# Nanobody mutations at the surface of a Caldivirga sterol-binding domain

The target is a sterol-binding domain protein from Caldivirga, with the sequence: MDLRYLSMSTSNDPYALIEAKVKEAEKLLSNVKGVKVFQFKGNDYEPFYVMVNNGSLTINKGIHSNPTLTIQVSGDVLAKLLNGQMDPVQAYLSGLIRLSGDLMEAMTLVSLITH

The starting binder is a 121-residue nanobody (VHH): QVQLQESGGGLEQPGGSLRLSCATSGVLSDLPFVGWYRQAPGKQRELVATFFANGYTRYADFVEGRFTISRDNAKNTVYLQMNGLRPEDTAVYYCHALKFDNERNSGDQYWGQGTQVTVSS

Predicted starting complex, target first:
Amino acid sequence: MDLRYLSMSTSNDPYALIEAKVKEAEKLLSNVKGVKVFQFKGNDYEPFYVMVNNGSLTINKGIHSNPTLTIQVSGDVLAKLLNGQMDPVQAYLSGLIRLSGDLMEAMTLVSLITH
Amino acid sequence: QVQLQESGGGLEQPGGSLRLSCATSGVLSDLPFVGWYRQAPGKQRELVATFFANGYTRYADFVEGRFTISRDNAKNTVYLQMNGLRPEDTAVYYCHALKFDNERNSGDQYWGQGTQVTVSS
């Protein structure tokens, strides 16, 4: 792969960053069974959700009617988490991430945002 | 309530090894995170390593491959194997866990009392 093209996608857009992570995460999550929906919301980006369907991942703009877990997080914090610049446990404990829904699914979320 | 009890600290020489243990009073696999923090005199407490219930692990950059976190679910115990010890690893090491409460939509933190690790020549 020619690394010269990577500079064209340097934005901190949370949707674009997650879309890149989805492709990397599919192999790590291939054994996940059933349907899980991770809804992302913040004040500074268009809401989107990641759907995991028996190990297959899609990303969709908008708000899902019945998410498994909702993650409230600013775009800046989400970008730092996705780039490995912030510890997800500490971000949660300090209130930078708010979670609602099935909190036990947070462990699947860790796989989406870290490697 | 979760109780955490550390053990395995002590005095070691540079380049030496120690294995820390953290016994938990509850079912270890029900805790989303269990990990280790350390605090040297006059410094802030800092993350060392985390073991997530799904088997994933995360290490602070300063670990540099020298420490390994692991778990034994049958014994409800998390371990930190510390190799290549350096004087700057001298600190009190604390076990830390989070437990979710879905009814209150919250996460509760638990800390052990700490175990002293001292590295000197």

The site is largely helical and nonpolar, built around target Val89, Tyr92, Leu103, Met104 and Met107, with polar groups such as Asp87, Gln90 and Ser111 alongside. The nanobody meets it with all three complementarity-determining regions (CDRs) and part of its framework. Numbering runs sequentially along each chain and follows no antibody scheme.

All structures and binding outcomes here are computed, not measured. Each trial mutates the current lead, initially the starting design, and is compared with it.

## 1. Phe100Ser

Phe100Ser, in CDR3, is predicted to impair binding. The phenylalanine rests against target Tyr92, Leu103 and Met104, whereas the serine variant yields no reliable model of the complex. A small polar side chain probably cannot replace the ring on this hydrophobic patch, and Phe100 stays.

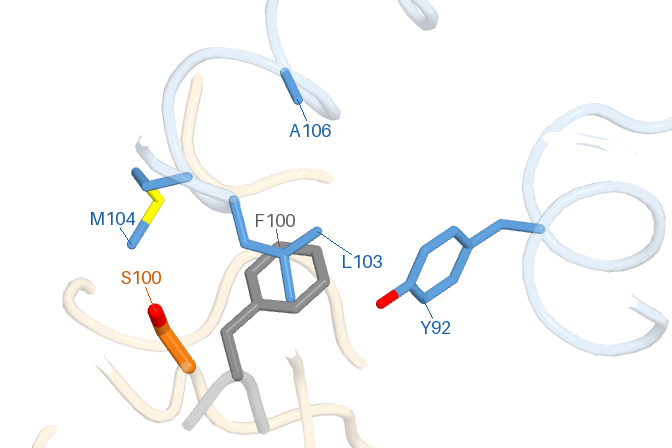
Phe100Ser beside target Tyr92, Leu103 and Met104, with the old side chain gray, the new one orange and target residues blue. These views use one predicted model apiece and draw its polar contacts as dashes; the discussion ignores those that don't recur across predictions.

## 2. Phe52Tyr + Asn54Leu

Together, the CDR2 mutations Phe52Tyr + Asn54Leu are predicted to improve binding. Phe52 contacts only target Val89; tyrosine adds Pro88 and Val110 and hydrogen-bonds to Asp87. Position 54 exchanges a hydrogen bond to target Ser111 for glancing contact with Leu28, Leu29 and Ser111. Elsewhere, binder Arg58 gains a hydrogen bond to the target Gly84 backbone, while Tyr37 and Asn105 each lose one.

Tyrosine plausibly suits a nonpolar patch bordered by a carboxylate, although the two mutations cannot be credited separately. The pair becomes the current lead.

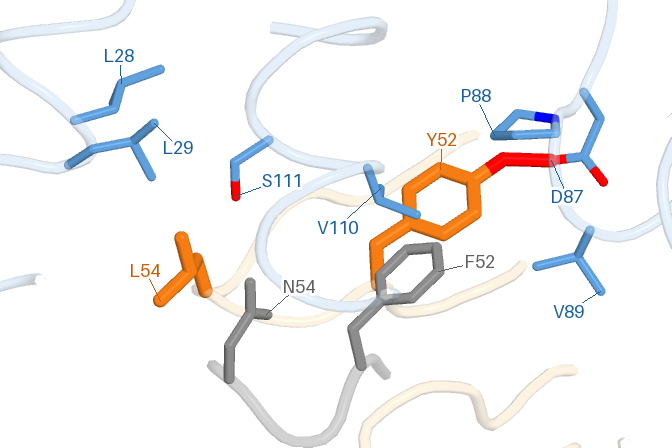
Phe52Tyr + Asn54Leu with target Leu28, Asp87, Pro88, Val89, Val110 and Ser111.

## 3. Pro32Tyr

In CDR1, Pro32Tyr is predicted to impair binding severely. Tyrosine keeps proline's contact with target Met107 and adds a hydrogen bond to Ser111, but the nanobody shifts. Binder Phe33 leaves target Val110, and framework Leu47 leaves Asp87 and Gln90. The ring may be too bulky for the original arrangement, and it is not retained.

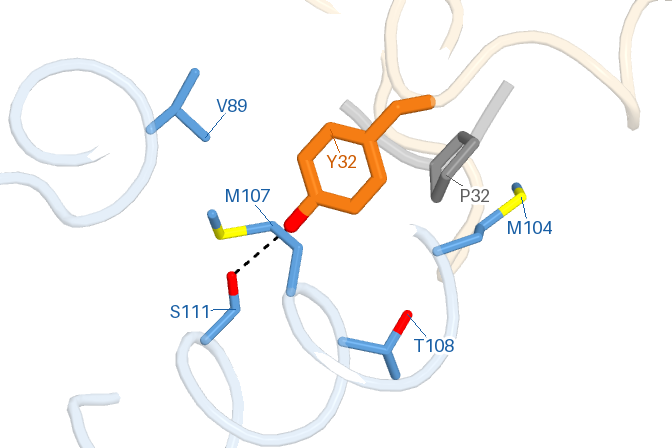
Pro32Tyr near target Met107 and Ser111.

## 4. Tyr52Lys + Phe100Glu

Tyr52Lys + Phe100Glu is predicted to impair binding greatly, leaving no dependable pose. In the current lead, Tyr52 covers target Pro88, Val89 and Val110, while Phe100 covers Tyr92, Leu99, Leu103 and Ala106. Placing charges on these nonpolar patches is probably costly, though either mutation could be responsible. Both rings stay.

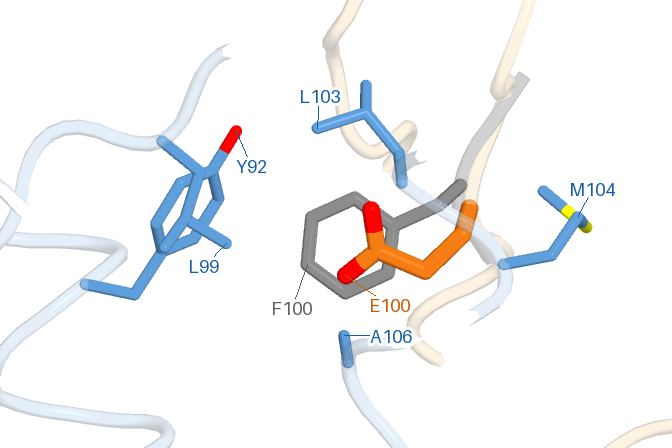
Phe100Glu, laid onto the earlier design's pose, with target Tyr92, Leu99, Leu103 and Ala106.

## 5. Asn102Tyr

The model predicts that Asn102Tyr, in CDR3, impairs binding. The binder's asparagine hydrogen-bonds to target Asp102 and the Leu103 backbone. Tyrosine still lies against target Asp102 and Met104 but makes neither bond, which suggests that a compact amide fits these polar partners better. Asn102 is kept.

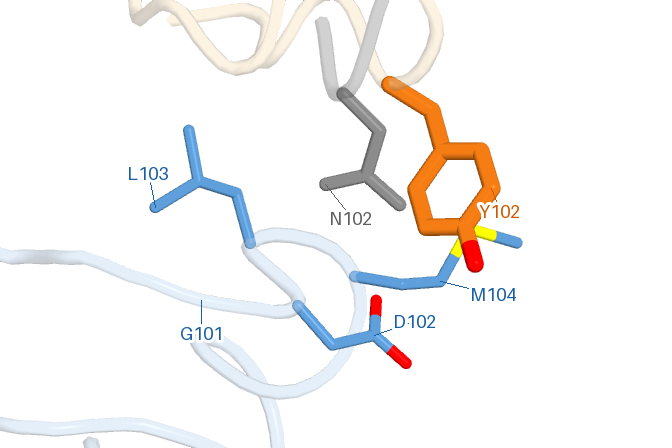
Asn102Tyr beside target Asp102, Leu103 and Met104.

## 6. Ala53Lys + Arg104Glu

With Ala53Lys + Arg104Glu, a large impairment of binding is predicted. CDR2 Ala53 sits against target Met107, CDR3 Arg104 has no persistent partner, and the variant cannot be placed with confidence. A long, charged lysine may fit poorly against the methionine, but the charge reversal could also contribute. Neither is adopted.

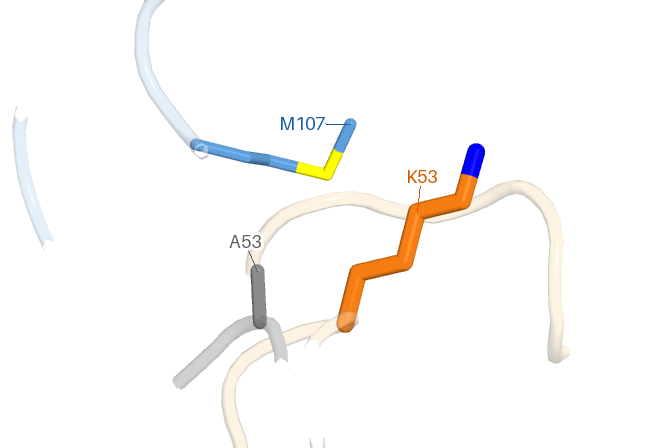
Ala53Lys beside target Met107.

## 7. Phe100Tyr + Ser106Lys

The CDR3 pair Phe100Tyr + Ser106Lys is predicted to impair binding sharply. Tyrosine contacts the same target residues as phenylalanine, and lysine, like serine, only grazes target Tyr92 and Leu103. Farther away, binder Phe33 loses target Val110, and Leu47 and Arg58 lose their packing against Asp87. Burying a hydroxyl or charge might be costly, but the local contacts do not explain so large an effect. The current lead stands.

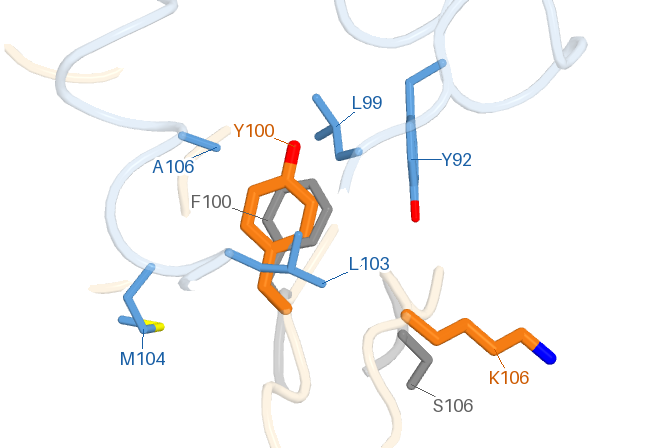
Phe100Tyr + Ser106Lys with target Tyr92, Leu99, Leu103 and Ala106.

## 8. Tyr56Asn

Tyr56Asn, in CDR2, leaves predicted binding essentially unchanged. The ring's packing against target Leu28 and His115 gives way to a hydrogen bond with Thr114, and binder Tyr37 regains its bond to target Gln90. These changes may offset each other, so an aromatic ring seems dispensable here. The current lead keeps Tyr56.

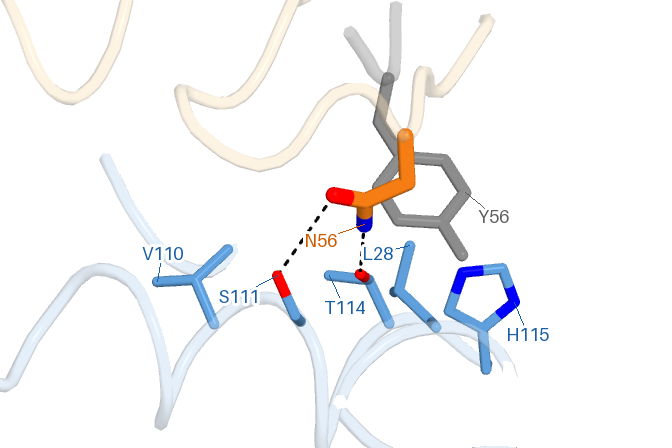
Tyr56Asn near target Leu28, Thr114 and His115.

## 9. Pro32Val + Phe100Glu

Pro32Val + Phe100Glu is predicted to impair binding substantially. Valine extends the CDR1 contact from target Met107 to Leu103 and Met104. Glutamate keeps only Leu103 of the phenylalanine's partners and approaches the like charge of target Asp102. The pose shifts, and binder Tyr52 loses its bond to target Asp87. Repulsion and lost hydrophobic cover are plausible causes, though valine may share the blame. The pair is discarded.

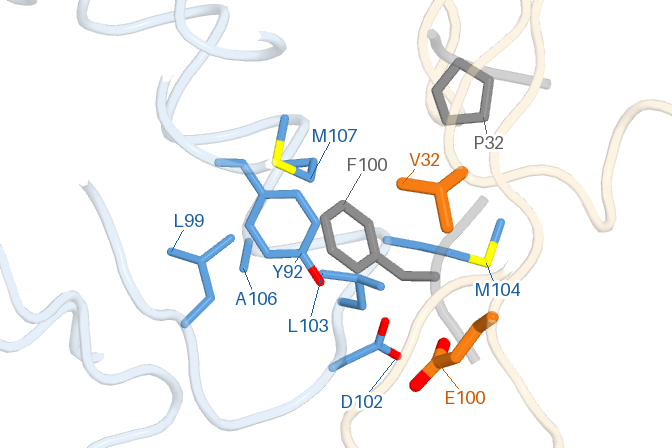
Pro32Val + Phe100Glu with target Tyr92, Asp102, Leu103, Met104 and Met107.

## 10. Pro32Asn + Asn102Ser

Combining Pro32Asn + Asn102Ser is predicted to impair binding. Where proline rests on target Met107, asparagine merely brushes Met104 and Met107. Serine makes no lasting contact, forfeiting the bonds to target Asp102 and the Leu103 backbone. It may be too short to reach them, although its effect is not isolated. Neither mutation is kept.

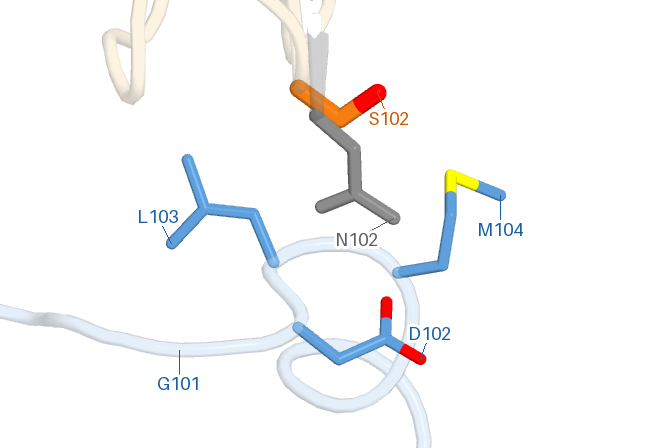
Asn102Ser near target Asp102, Leu103 and Met104.

## 11. Leu54Ala + Leu98Asn

For Leu54Ala + Leu98Asn, the prediction is heavily impaired binding, with no credible pose. Leu54 only skims the target, whereas CDR3 Leu98 lies against target Val89 and Tyr92. A polar amide on that hydrophobic surface is the likelier, though unproven, cause. Both leucines remain.

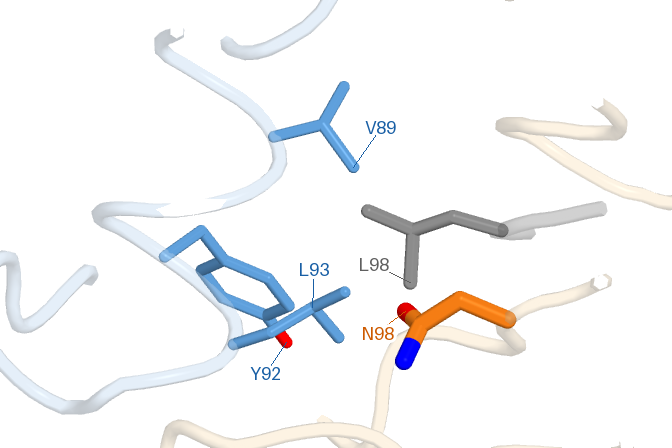
Leu98Asn beside target Val89, Tyr92 and Leu93.

## 12. Leu98Ile + Asn102Asp

Leu98Ile + Asn102Asp is also predicted to impair binding severely, and no trustworthy complex emerges. Isoleucine branches nearer the backbone and may fit target Val89 and Tyr92 differently. Aspartate replaces a hydrogen-bond donor with a negative charge beside target Asp102, inviting repulsion. Their effects cannot be separated, and both are dropped.

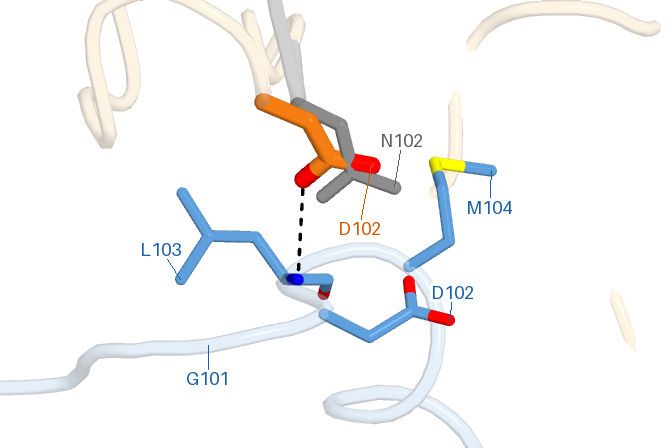
Asn102Asp with target Gly101, Asp102 and Leu103.

## 13. Tyr56Trp + Asn105Met

Predicted binding is about the same after Tyr56Trp + Asn105Met. Tryptophan keeps target His115 and trades Leu28 for Ser111. In CDR3, methionine settles against target Ser100 and Gly101, where asparagine only grazes Leu103. Extra bulk at these positions appears to offer little overall, and the current lead is unchanged.

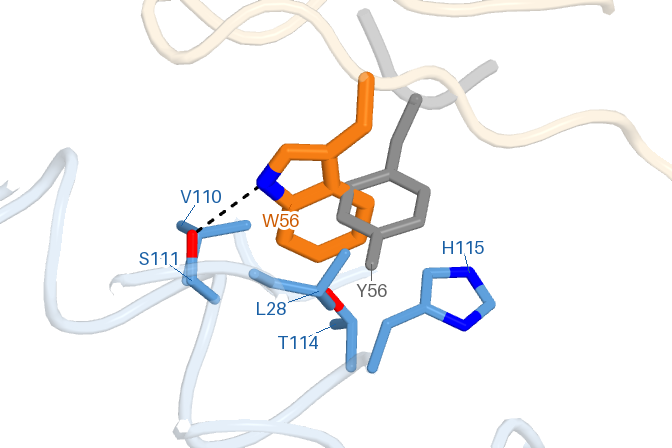
Tyr56Trp near target Leu28, Ser111 and His115.

## 14. Tyr52Asn + Gln109Tyr

Tyr52Asn + Gln109Tyr is predicted to impair binding markedly, and the variant has no well-defined pose. Asparagine is probably too small to both cover target Pro88, Val89 and Val110 and reach Asp87, as Tyr52 does. A ring replacing CDR3 Gln109, which contacts target Leu93, might also interfere. The pair is set aside.

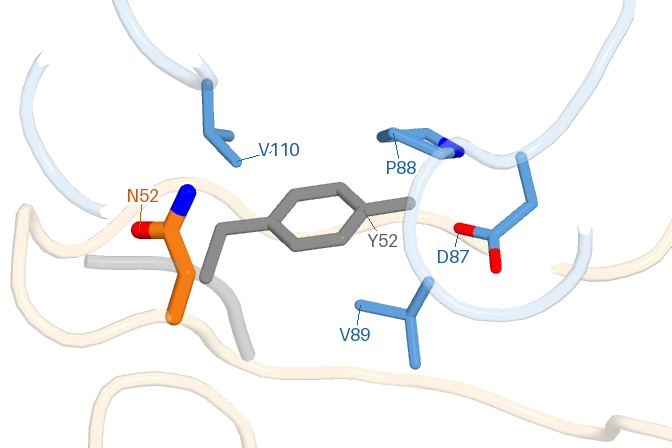
Tyr52Asn, laid onto the earlier design's pose, with target Asp87, Pro88, Val89 and Val110.

## 15. Arg58Ala + Asn102Asp

A steep impairment of binding is predicted for Arg58Ala + Asn102Asp, again without a reliable pose. Alanine cannot reproduce the hydrogen bond from CDR2 Arg58 to the target Gly84 backbone, and it removes a positive charge beside Asp87. The new aspartate may again be repelled by target Asp102. Either could account for the result, and neither is carried forward.

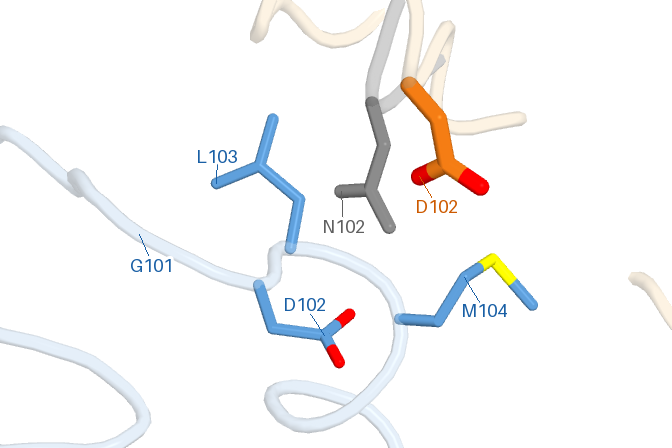
Asn102Asp beside target Asp102, Leu103 and Met104.

## 16. Leu31Ile + Pro32Gly

In CDR1, Leu31Ile + Pro32Gly is predicted to improve binding. Position 31 has no sustained target contact before or after, glycine touches target Met107 more lightly than proline, and binder Leu47 loses target Gln90. The contacts therefore do not explain the gain. A more flexible loop may settle more easily, but neither mutation is tested alone. Both enter the current lead.

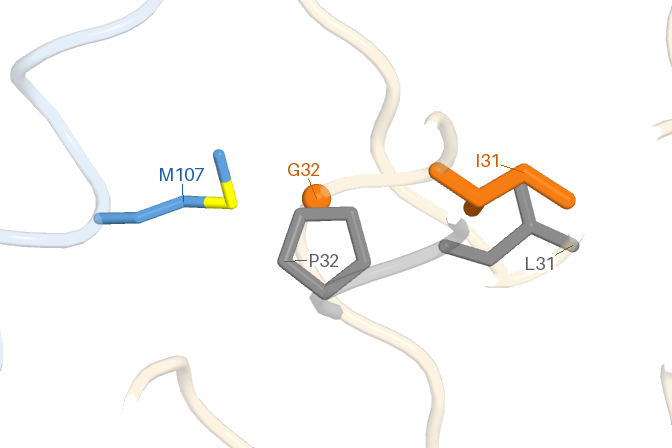
Leu31Ile + Pro32Gly near target Met107.

## 17. Arg58Tyr + Gly107Asp

Arg58Tyr + Gly107Asp is predicted to impair binding strongly. Tyrosine lies against target Met86 and Asp87 but lacks arginine's charge and its bond to the Gly84 backbone. In CDR3, Gly107 bonds to target Tyr92 through its backbone; aspartate also bonds to that residue and adds packing. Losing the arginine or constraining the loop may outweigh the new contacts. The current lead is retained.

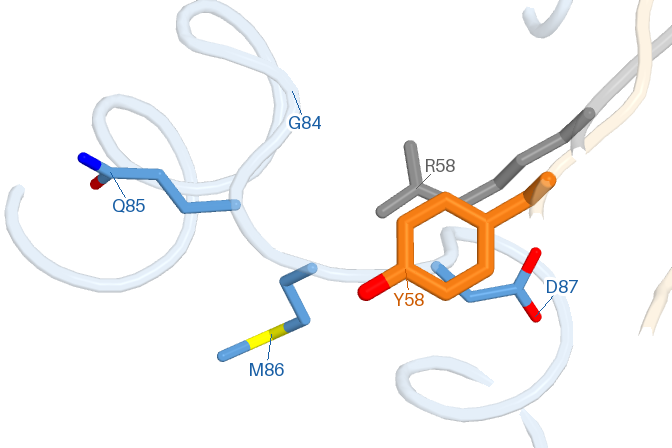
Arg58Tyr with target Gly84, Met86 and Asp87.

## 18. Tyr56Arg

Tyr56Arg is predicted to improve binding. Like tyrosine in the current lead, arginine lies against target Leu28 and His115 and hydrogen-bonds to the Thr114 and His115 backbone. It gives up packing on Thr114 but forms a salt bridge with target Glu24. That charge pairing, which neither asparagine nor tryptophan can offer, probably explains the gain. Arg56 is adopted.

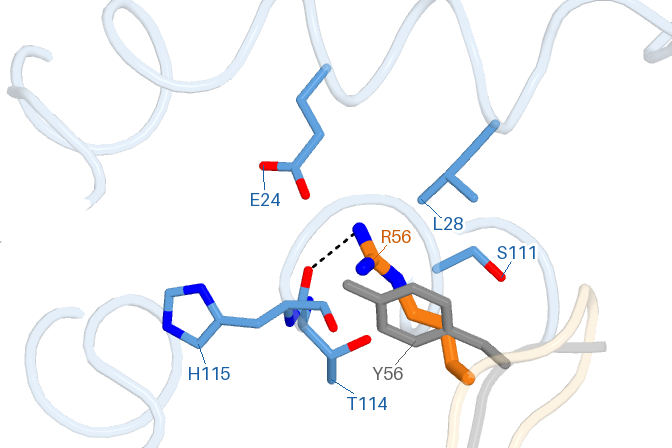
Tyr56Arg with target Glu24, Leu28, Thr114 and His115.

## The final design

The best design carries Leu31Ile + Pro32Gly + Phe52Tyr + Asn54Leu + Tyr56Arg. Its interface is modelled with confidence, and it is predicted to bind far better than the starting nanobody.

Its sequence is: QVQLQESGGGLEQPGGSLRLSCATSGVLSDIGFVGWYRQAPGKQRELVATFYALGRTRYADFVEGRFTISRDNAKNTVYLQMNGLRPEDTAVYYCHALKFDNERNSGDQYWGQGTQVTVSS

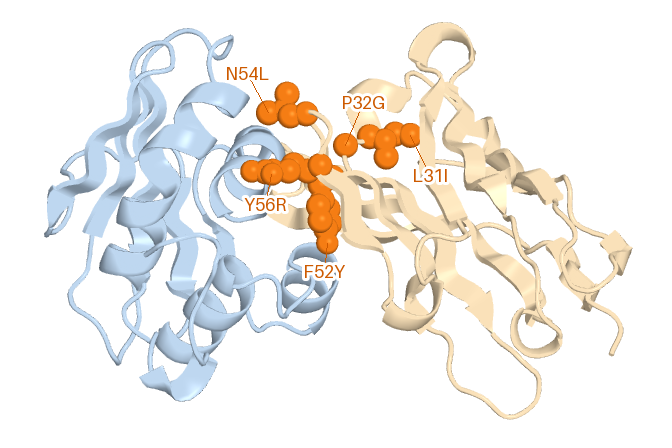
The final complex, with the target pale blue, the binder pale orange and the side chains that differ from the start as orange spheres.

## What the target wants from a binder

The predictions favor a hydrophobic center. Binder Phe100 covers target Tyr92, Leu99, Leu103 and Ala106; Leu98 covers Val89 and Tyr92; and Phe33 and the small Ala53 meet Met107. At binder position 52, tyrosine supplies both a ring for target Pro88, Val89 and Val110 and a hydroxyl for Asp87.

Around this center, they favor hydrogen-bond donors and positive charges facing the target's acids and backbone: binder Arg56 toward Glu24, Arg58 toward Gly84 and Asp87, and Asn102 toward Asp102 and Leu103. Binder Tyr37 and Gly107 add bonds to target Gln90 and Tyr92. In CDR1, glycine at 32 is favored alongside isoleucine at 31.

The predictions argue against serine at binder position 100 and tyrosine at 32 or 102. Less certainly, since the evidence comes from paired mutations, they disfavor acids near target Asp102, small polar or charged replacements at binder positions 52, 53 and 98, and removal of Arg58. Added contacts alone are no assurance of better predicted binding, particularly when the nanobody shifts as they form.